A nanobody against a Flavobacteriaceae DUF4440 domain-containing protein

The surface this nanobody covers is a largely nonpolar stretch of a DUF4440 domain-containing protein from Flavobacteriaceae, made up of one face of a helix, neighbouring loops and strands, and a proline-rich segment near the C-terminus. All structures and outcomes here come from computer predictions of the complex, and none from measurement.

Target sequence: MKIKSLIILSLASIWITNCSQPPKDVTEEIVAANKVFIELFNAHKGTEIGNLYTEGGRLFPVNSPVIEGQEAIGQFWSAVFDMGIDNGVLTTVEVESFGDTAVEEGAYSLFDSNNNKLDEGKYIIVWKNVDGQWRLDRDIFSTNMPAPQPAQEEAPAEDNSETEN

Starting nanobody sequence: QVQLQESGGGLVQAGGSLRLSCAASRSLDGMVRLNWYRQPPGMQRELVATILMDYITRYADSVKGRFTISRDRARNTVYLQMNSLKPEDTGVYYCNAKILDEDTGKYEDYWGQGTQVTVSS

Modelled complex:
């Protein structure tokens, strides 16, 4: 009779202890992974940036279709460098982890070689831990910048009879 | 295949304006970097303006503040608005599109045939 009561208390202690474990904080690891990304970005290493994604990685650029896979993503970043985007800054705002998955919110700025700002915005990245390495699995960014608008042609040379009637 | 056709070139006096258009034969929705180049008389072709994702723009120093590149997705058209034109802006202007081929993962280059812009003193 008395021995059964002691066993019940021991089981209750085990259950309470196991239910209170918080999620692991991986913020420093994600910040470190972003440093690798931005070092490759500033060195214009598009192919190597692509290899930082998972094999099924997806990039969601502004006003563009989804880009799938490491090779295509690497070529997207190479096209970014080819237009004269020279360097950038990433700022991690928040990271929440779920085992081998982490969700990061961040902000970015992009510059030309003269340090003129070309873009600024924010991003969400879903990270996956693959064999001890955090890799980009889903990468979406959104600009704060407006699209340019063509000015209305003011001269008679706007006579569009050549093609537009 | 994509065919690009420029229009809107011509003769204009210094200080005037022109708007160049580049019509594409089909939608340019696949990860497109869109460019305007020009070739001045007796000189090499040079990049004038570029646009990525409809909002990231870059201009040659000689045209900053005077030229604006833009895109109209509904018309499959890229524009170059050229204001405060100078004789130095004289040349053949070419439209260029770099489209990511989703099958190969590589960019393919497409060029228009060019339109003449002549700016008189």
């Amino acid at each position: 009779m008395k021995i059964k009561s002691l066993i019940i208390l021991s089981l209750a202690s085990i259950w309470i202890t196991n239910c209170s474990q918080p999620p692991k904080d991986v913020t420093e690891e994600i910040v470190a992974a972003n440093k690798v990304f931005i070092e490759l970005f500033n060195a214009h290493k598009g192919t190597e940036i692509g290899n930082l994604y998972t094999e099924g990685g997806r990039l969601f650029p502004v006003n563009s279709p989804v880009i799938e896979g490491q090779e295509a993503i690497g070529q997207f970043w190479s096209a970014v460098f080819d237009m004269g985007i020279d360097n950038g800054v990433l700022t991690t705002v928040e990271v929440e982890s779920f085992g081998d998955t982490a969700v990061e919110e961040g902000a970015y700025s992009l510059f030309d070689s003269n340090n003129n700002k070309l873009d600024e915005g924010k991003y969400i990245i879903v990270w996956k831990n693959v064999d001890g390495q955090w890799r980009l699995d889903r990468d979406i960014f959104s600009t704060n910048m407006p699209a340019p608008q063509p000015a209305q042609e003011e001269a008679p040379a706007e006579d569009n009879s050549e093609t537009e009637n | 295949q994509v065919q690009l056709q420029e229009s809107g070139g011509g003769l204009v006096q210094a200080g005037g304006s022109l708007r160049l258009s580049c019509a594409a034969s089909r939608s340019l929705d696949g990860m497109v970097r869109l460019n305007w180049y020009r070739q001045p008389p007796g000189m090499q072709r040079e990049l004038v303006a570029t646009i990525l994702m409809d909002y990231i723009t870059r201009y040659a120093d000689s045209v900053k503040g005077r030229f604006t590149i833009s895109r109209d997705r509904a018309r499959n058209t890229v524009y170059l608005q050229m204001n405060s034109l100078k004789p130095e802006d004289t040349g053949v202007y070419y439209c260029n599109a770099k489209i990511l081929d989703e099958d190969t993962g590589k960019y393919e280059d497409y060029w228009g045939q060019g339109t003449q812009v002549t700016v008189s003193s």

Numbering is sequential along each chain, with no antibody scheme. In the starting model, the nanobody's CDR2 lies across target V62, F76, M83, D119 and F141, while CDR1 and CDR3 meet target I67 and the helix around Q75. Each mutant is made from the running best, initially the starting design, and compared with it. Changes are always in the nanobody.

Q: What happens with L to V at position 52 in CDR2 and G to E at position 105 in CDR3?

A: Predicted binding is reduced, and the starting design stays. L52 rests against target V80 and M83, and the backbone of G105 hydrogen bonds to target Q75. The mutant cannot be placed with confidence. Valine may be too short, or glutamate may be repelled by target E71, but the two effects cannot be separated.

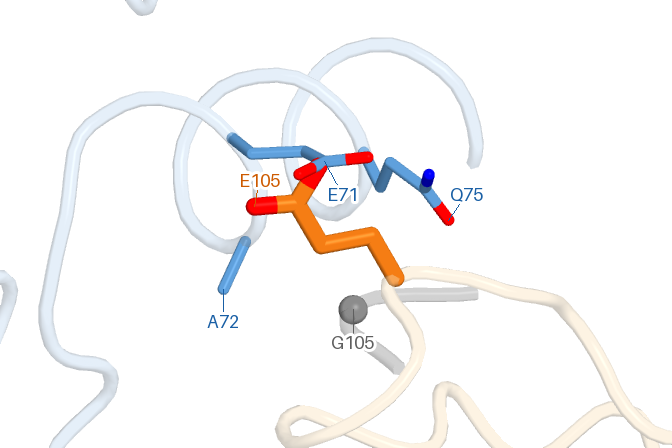
G to E at position 105, laid onto the earlier pose near target E71, A72 and Q75, with the old side chain gray, the new one orange and target residues blue. These views use one predicted model apiece and draw its polar contacts as dashes; some don't hold up in repeat predictions, and the text doesn't count them.

Q: How does Y to N at position 55 in CDR2 fare?

A: The change is predicted to destabilize the complex severely, leaving no reliable pose. Y55 lies against target V62, T143 and M145, and both touches and hydrogen bonds to target D119. Asparagine can form hydrogen bonds too, but probably lacks the reach and broad surface to fill this site.

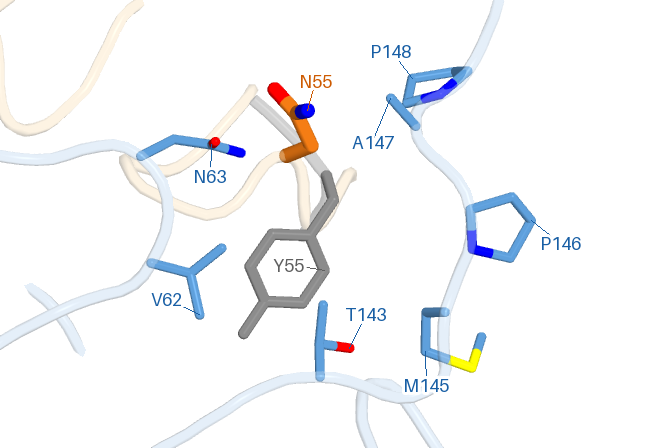
Y to N at position 55, overlaid on the earlier pose beside target V62, T143 and M145.

Q: What about Y to R at position 55 with I to L at position 56, both in CDR2?

A: The modelled interface deteriorates sharply, and the mutant's placement is uncertain. Arginine could in principle pair with target D119, but it is a flexible, charged substitute for a flat ring. I56, which contacts target M83, I85 and D119, changes shape at the same time, so this mutant alone cannot assign the loss.

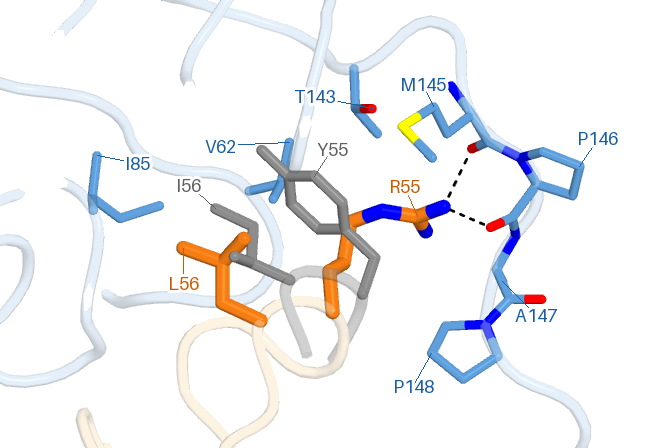
Y to R at position 55 and I to L at position 56, with target V62, I85, T143 and M145.

Q: What follows from D to N at position 54 and I to S at position 56 in CDR2?

A: Predicted binding is greatly reduced, with no dependable pose. D54 sits against target N63, and asparagine keeps its size while removing its charge. Serine puts a small polar group where I56 meets nonpolar target M83 and I85. That is a plausible cost, though either change could contribute.

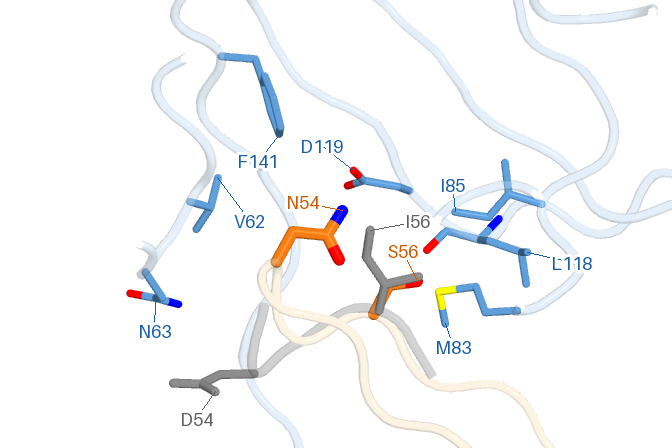
D to N at position 54 and I to S at position 56, superposed on the earlier pose near target N63, M83 and I85.

Q: What does I to T at position 56 do alone?

A: It is predicted to destabilize the complex strongly, and no clear arrangement emerges. Threonine keeps the branching of isoleucine but is shorter and carries a hydroxyl. The patch at target M83 and I85 appears to need a larger, more hydrophobic partner.

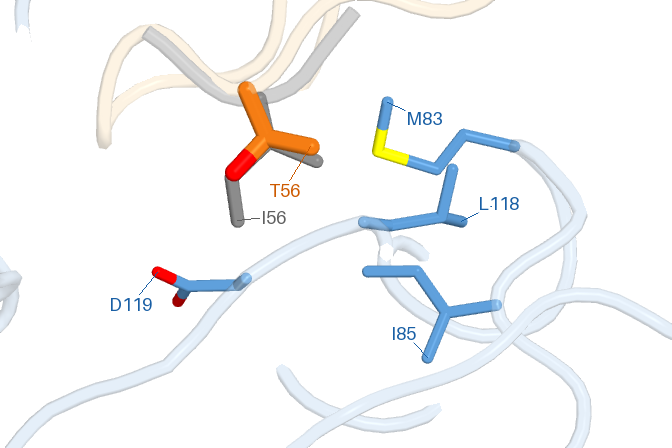
I to T at position 56, set on the earlier pose among target M83, I85, L118 and D119.

Q: And I to L at position 56 alone?

A: The modelled interface improves greatly, and this mutant becomes the running best. L56 meets the same target residues, M83, I85 and D119, while framework R73 stops resting against target N63. These contacts do not explain the gain, although leucine, which branches farther from the backbone, may fit more comfortably. The result also points to arginine at position 55 as the liability when the two were combined.

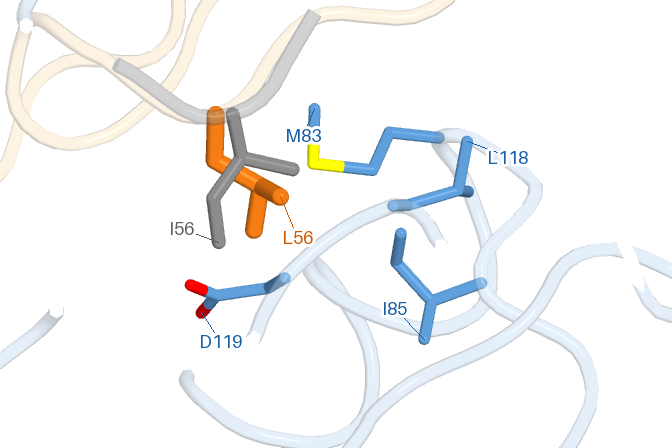
I to L at position 56, with target M83, I85, L118 and D119.

Q: With L56 in place, what comes of Y to N at position 55 and K to L at position 106 in CDR3?

A: Predicted binding is much reduced, and the pose is unresolved. The tyrosine ring and its hydrogen bond to target D119 are removed again, whereas K106 only grazes target Q75. The earlier result for N55 could account for this, so little is learned about leucine at position 106.

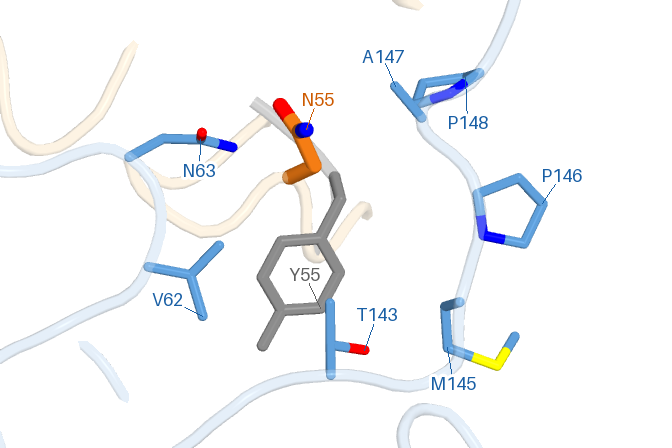
Y to N at position 55, placed on the earlier pose near target V62, T143 and M145.

Q: How do D to G at position 54 and R to S at position 58 in CDR2 turn out?

A: The modelled interface deteriorates badly, with no trustworthy placement. In the running best, R58 lies along target M83 and L118, hydrogen bonds to the M83 backbone and forms a salt bridge with target D112. Serine is probably too short to cover that surface. Glycine also removes the side chain facing target N63 and may loosen the loop, so the cause is ambiguous.

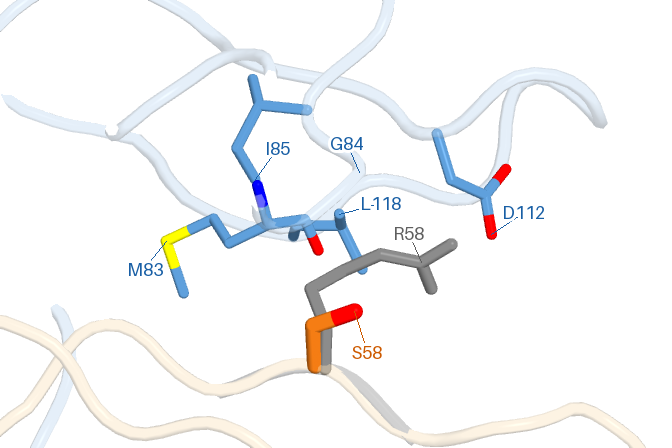
R to S at position 58, overlaid on the earlier pose beside target M83, D112 and L118.

Q: What is the effect of T to V at position 57 in CDR2?

A: Predicted binding is essentially unchanged, and threonine is retained. T57 only brushes target M83 and P148. Valine, similar in shape but nonpolar, settles against P148, a contact that seems to add little.

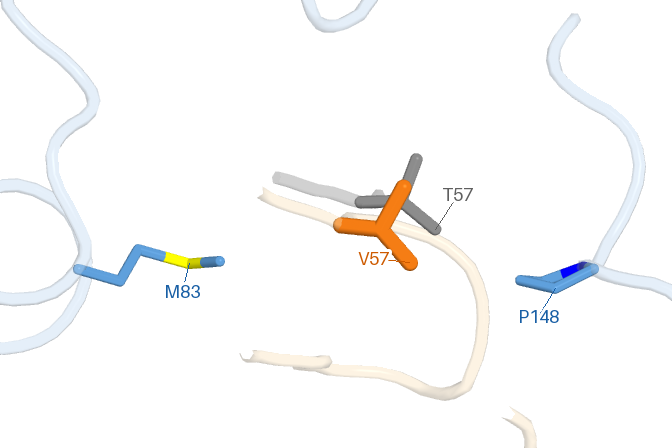
T to V at position 57, with target M83 and P148.

Q: What about R to K at position 33 in CDR1 and D to E at position 54 in CDR2?

A: Together they are predicted to destabilize the complex greatly, and the mutant has no well-defined pose. R33 contacts target D82 and M83, and D54 contacts target N63. Both charges are preserved, which suggests that length or shape matters at one or both positions.

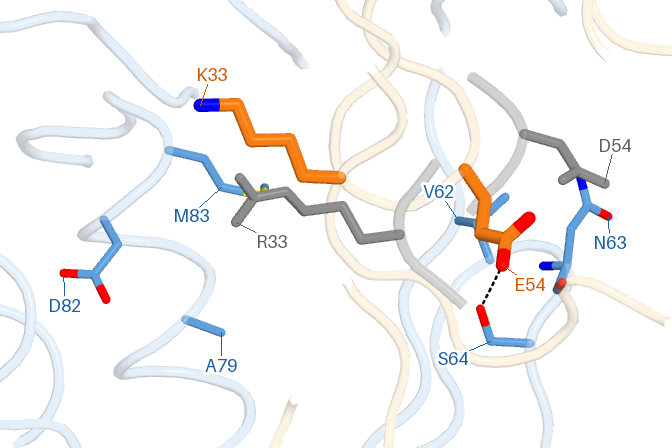
R to K at position 33 and D to E at position 54, with target N63, D82 and M83.

Q: How does G to Y at position 30 in CDR1 compare?

A: The modelled interface deteriorates, so glycine stays. G30 hardly reaches target P65, while tyrosine lies against P65 and I67. Framework R19 gains a hydrogen bond to the backbone of target A151 and framework Y79 meets target P150, but nanobody M31 loses target P61. The added contacts do not explain the decline; the ring may disturb how CDR1 sits.

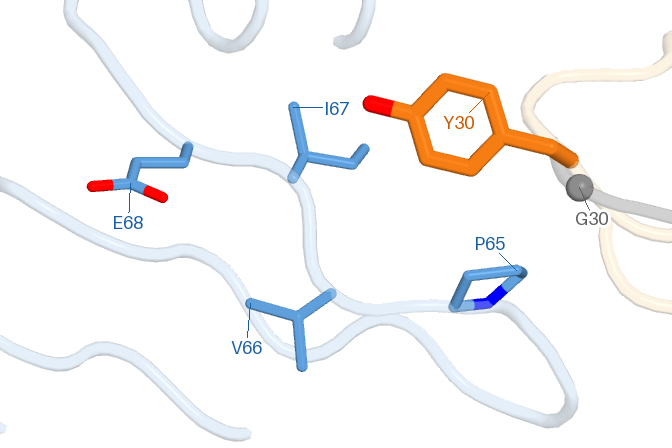
G to Y at position 30, with target P65, V66, I67 and E68.

Q: What happens with M to F at position 31 in CDR1?

A: Predicted binding stays about the same, and the change is not kept. M31 touches target P61, S64, I67 and F76, while phenylalanine retains only I67 and F76. This nonpolar spot seems to accept a ring without rewarding it.

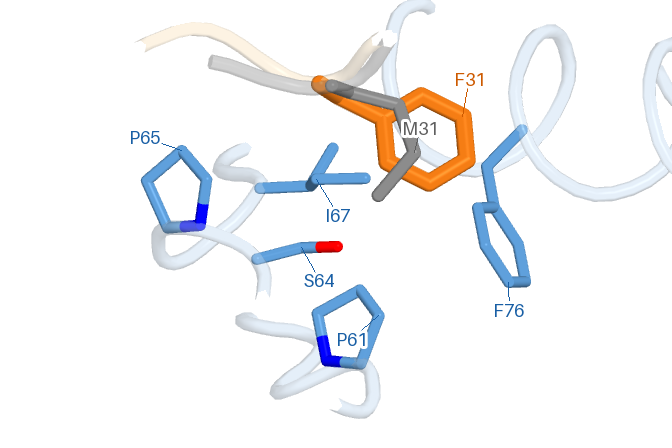
M to F at position 31, with target P61, S64, I67 and F76.

Q: What does Y to T at position 55 do?

A: Predicted binding is sharply reduced. Threonine touches target T143 and A147 but gives up V62, M145 and D119, including the hydrogen bond. Nanobody M31 also loses target I67, and framework gains, R19 with target A151 and R73 with target N63, do not compensate. A hydroxyl apparently cannot stand in for tyrosine without the ring that positions it.

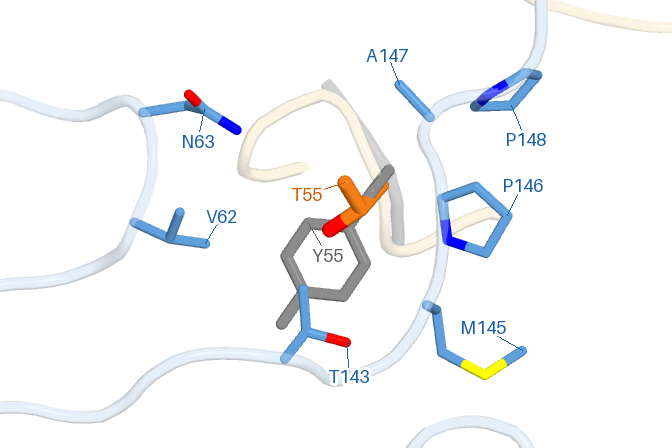
Y to T at position 55, with target V62, T143, M145 and A147.

Q: What results from R to Q at position 58 in CDR2 and G to A at position 105 in CDR3?

A: The pair is predicted to stabilize the complex and becomes the running best. Q58 keeps contact with target M83 and shifts the hydrogen bond to the backbone of target G84. The salt bridge to target D112 disappears, so it seems dispensable. A105 trades the backbone hydrogen bond to target Q75 for contact with target E71 and A72, where a methyl group may fit snugly against the helix. Framework R19 also gains a hydrogen bond to the target A151 backbone. Neither change can be credited alone.

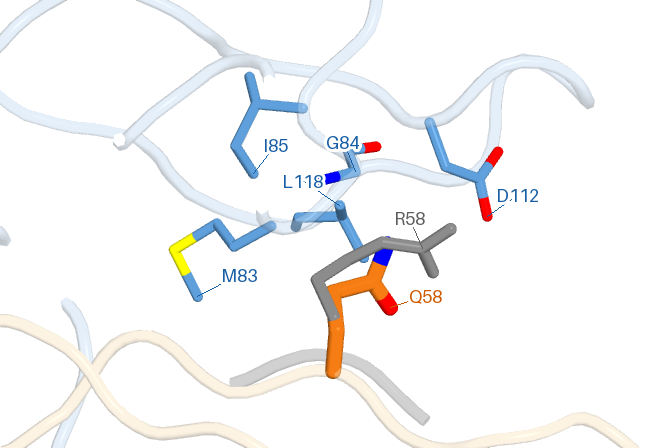
R to Q at position 58, with target M83, G84, D112 and L118.

Q: What about M to P at position 31 in CDR1 and E to N at position 102 in CDR3?

A: Predicted binding is improved, and both changes are kept. P31 holds on to target I67 and trades P61 and F76 for P65, while nanobody L52 picks up F76. E102 only skims target V66, I67 and A72, whereas N102 lies against target E68 and hydrogen bonds to its backbone. Framework R19 loses target E153. Proline may stiffen CDR1, and asparagine may ease repulsion near acidic E68, but their shares are unknown.

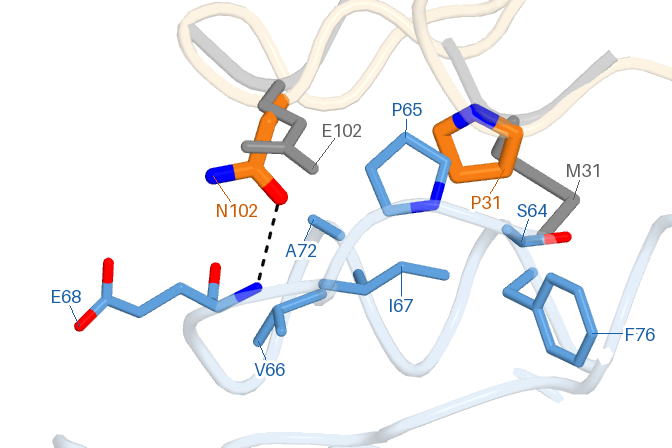
M to P at position 31 and E to N at position 102, with target P65, I67, E68 and F76.

That mutant is the overall best, carrying P31, L56, Q58, N102 and A105. Its modelled interface is confident, and its predicted binding is greatly improved over the start.

Final nanobody sequence: QVQLQESGGGLVQAGGSLRLSCAASRSLDGPVRLNWYRQPPGMQRELVATILMDYLTQYADSVKGRFTISRDRARNTVYLQMNSLKPEDTGVYYCNAKILDNDTAKYEDYWGQGTQVTVSS

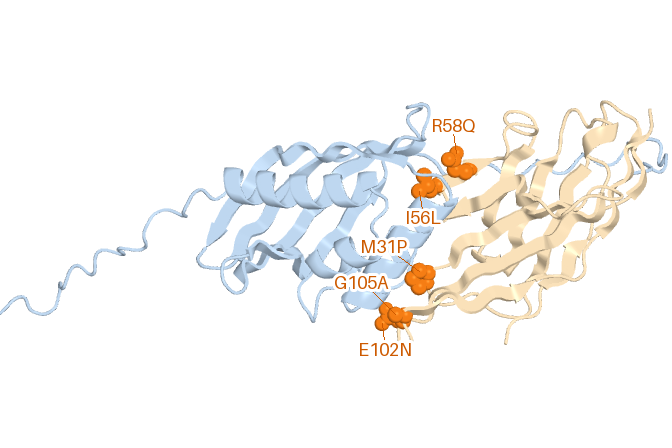
The whole final complex, with the target pale blue, the nanobody pale orange and side chains that differ from the start as orange spheres.

Against this target, the predictions favor an interface centred on CDR2. Position 55 calls for tyrosine, reaching target D119 while covering V62, T143 and M145; asparagine, threonine and probably arginine are best avoided. Position 56 prefers leucine against target M83 and I85, ahead of isoleucine and well ahead of small, polar threonine. Nanobody L52 and M53 cover the nonpolar surface around target F76, though neither is tested alone. L52, R33 and D54 are prudent to keep, since every mutant altering them fares worse, always alongside another change.

Around that core, the predictions favor compact or neutral side chains, supported as pairs: glutamine at 58 near the target G84 backbone with alanine at 105 against the helix, and proline at 31 on target P65 and I67 with asparagine at 102 beside target E68. Valine at 57 and phenylalanine at 31 bring no modelled benefit, and tyrosine at 30 is disfavored despite the surface it adds.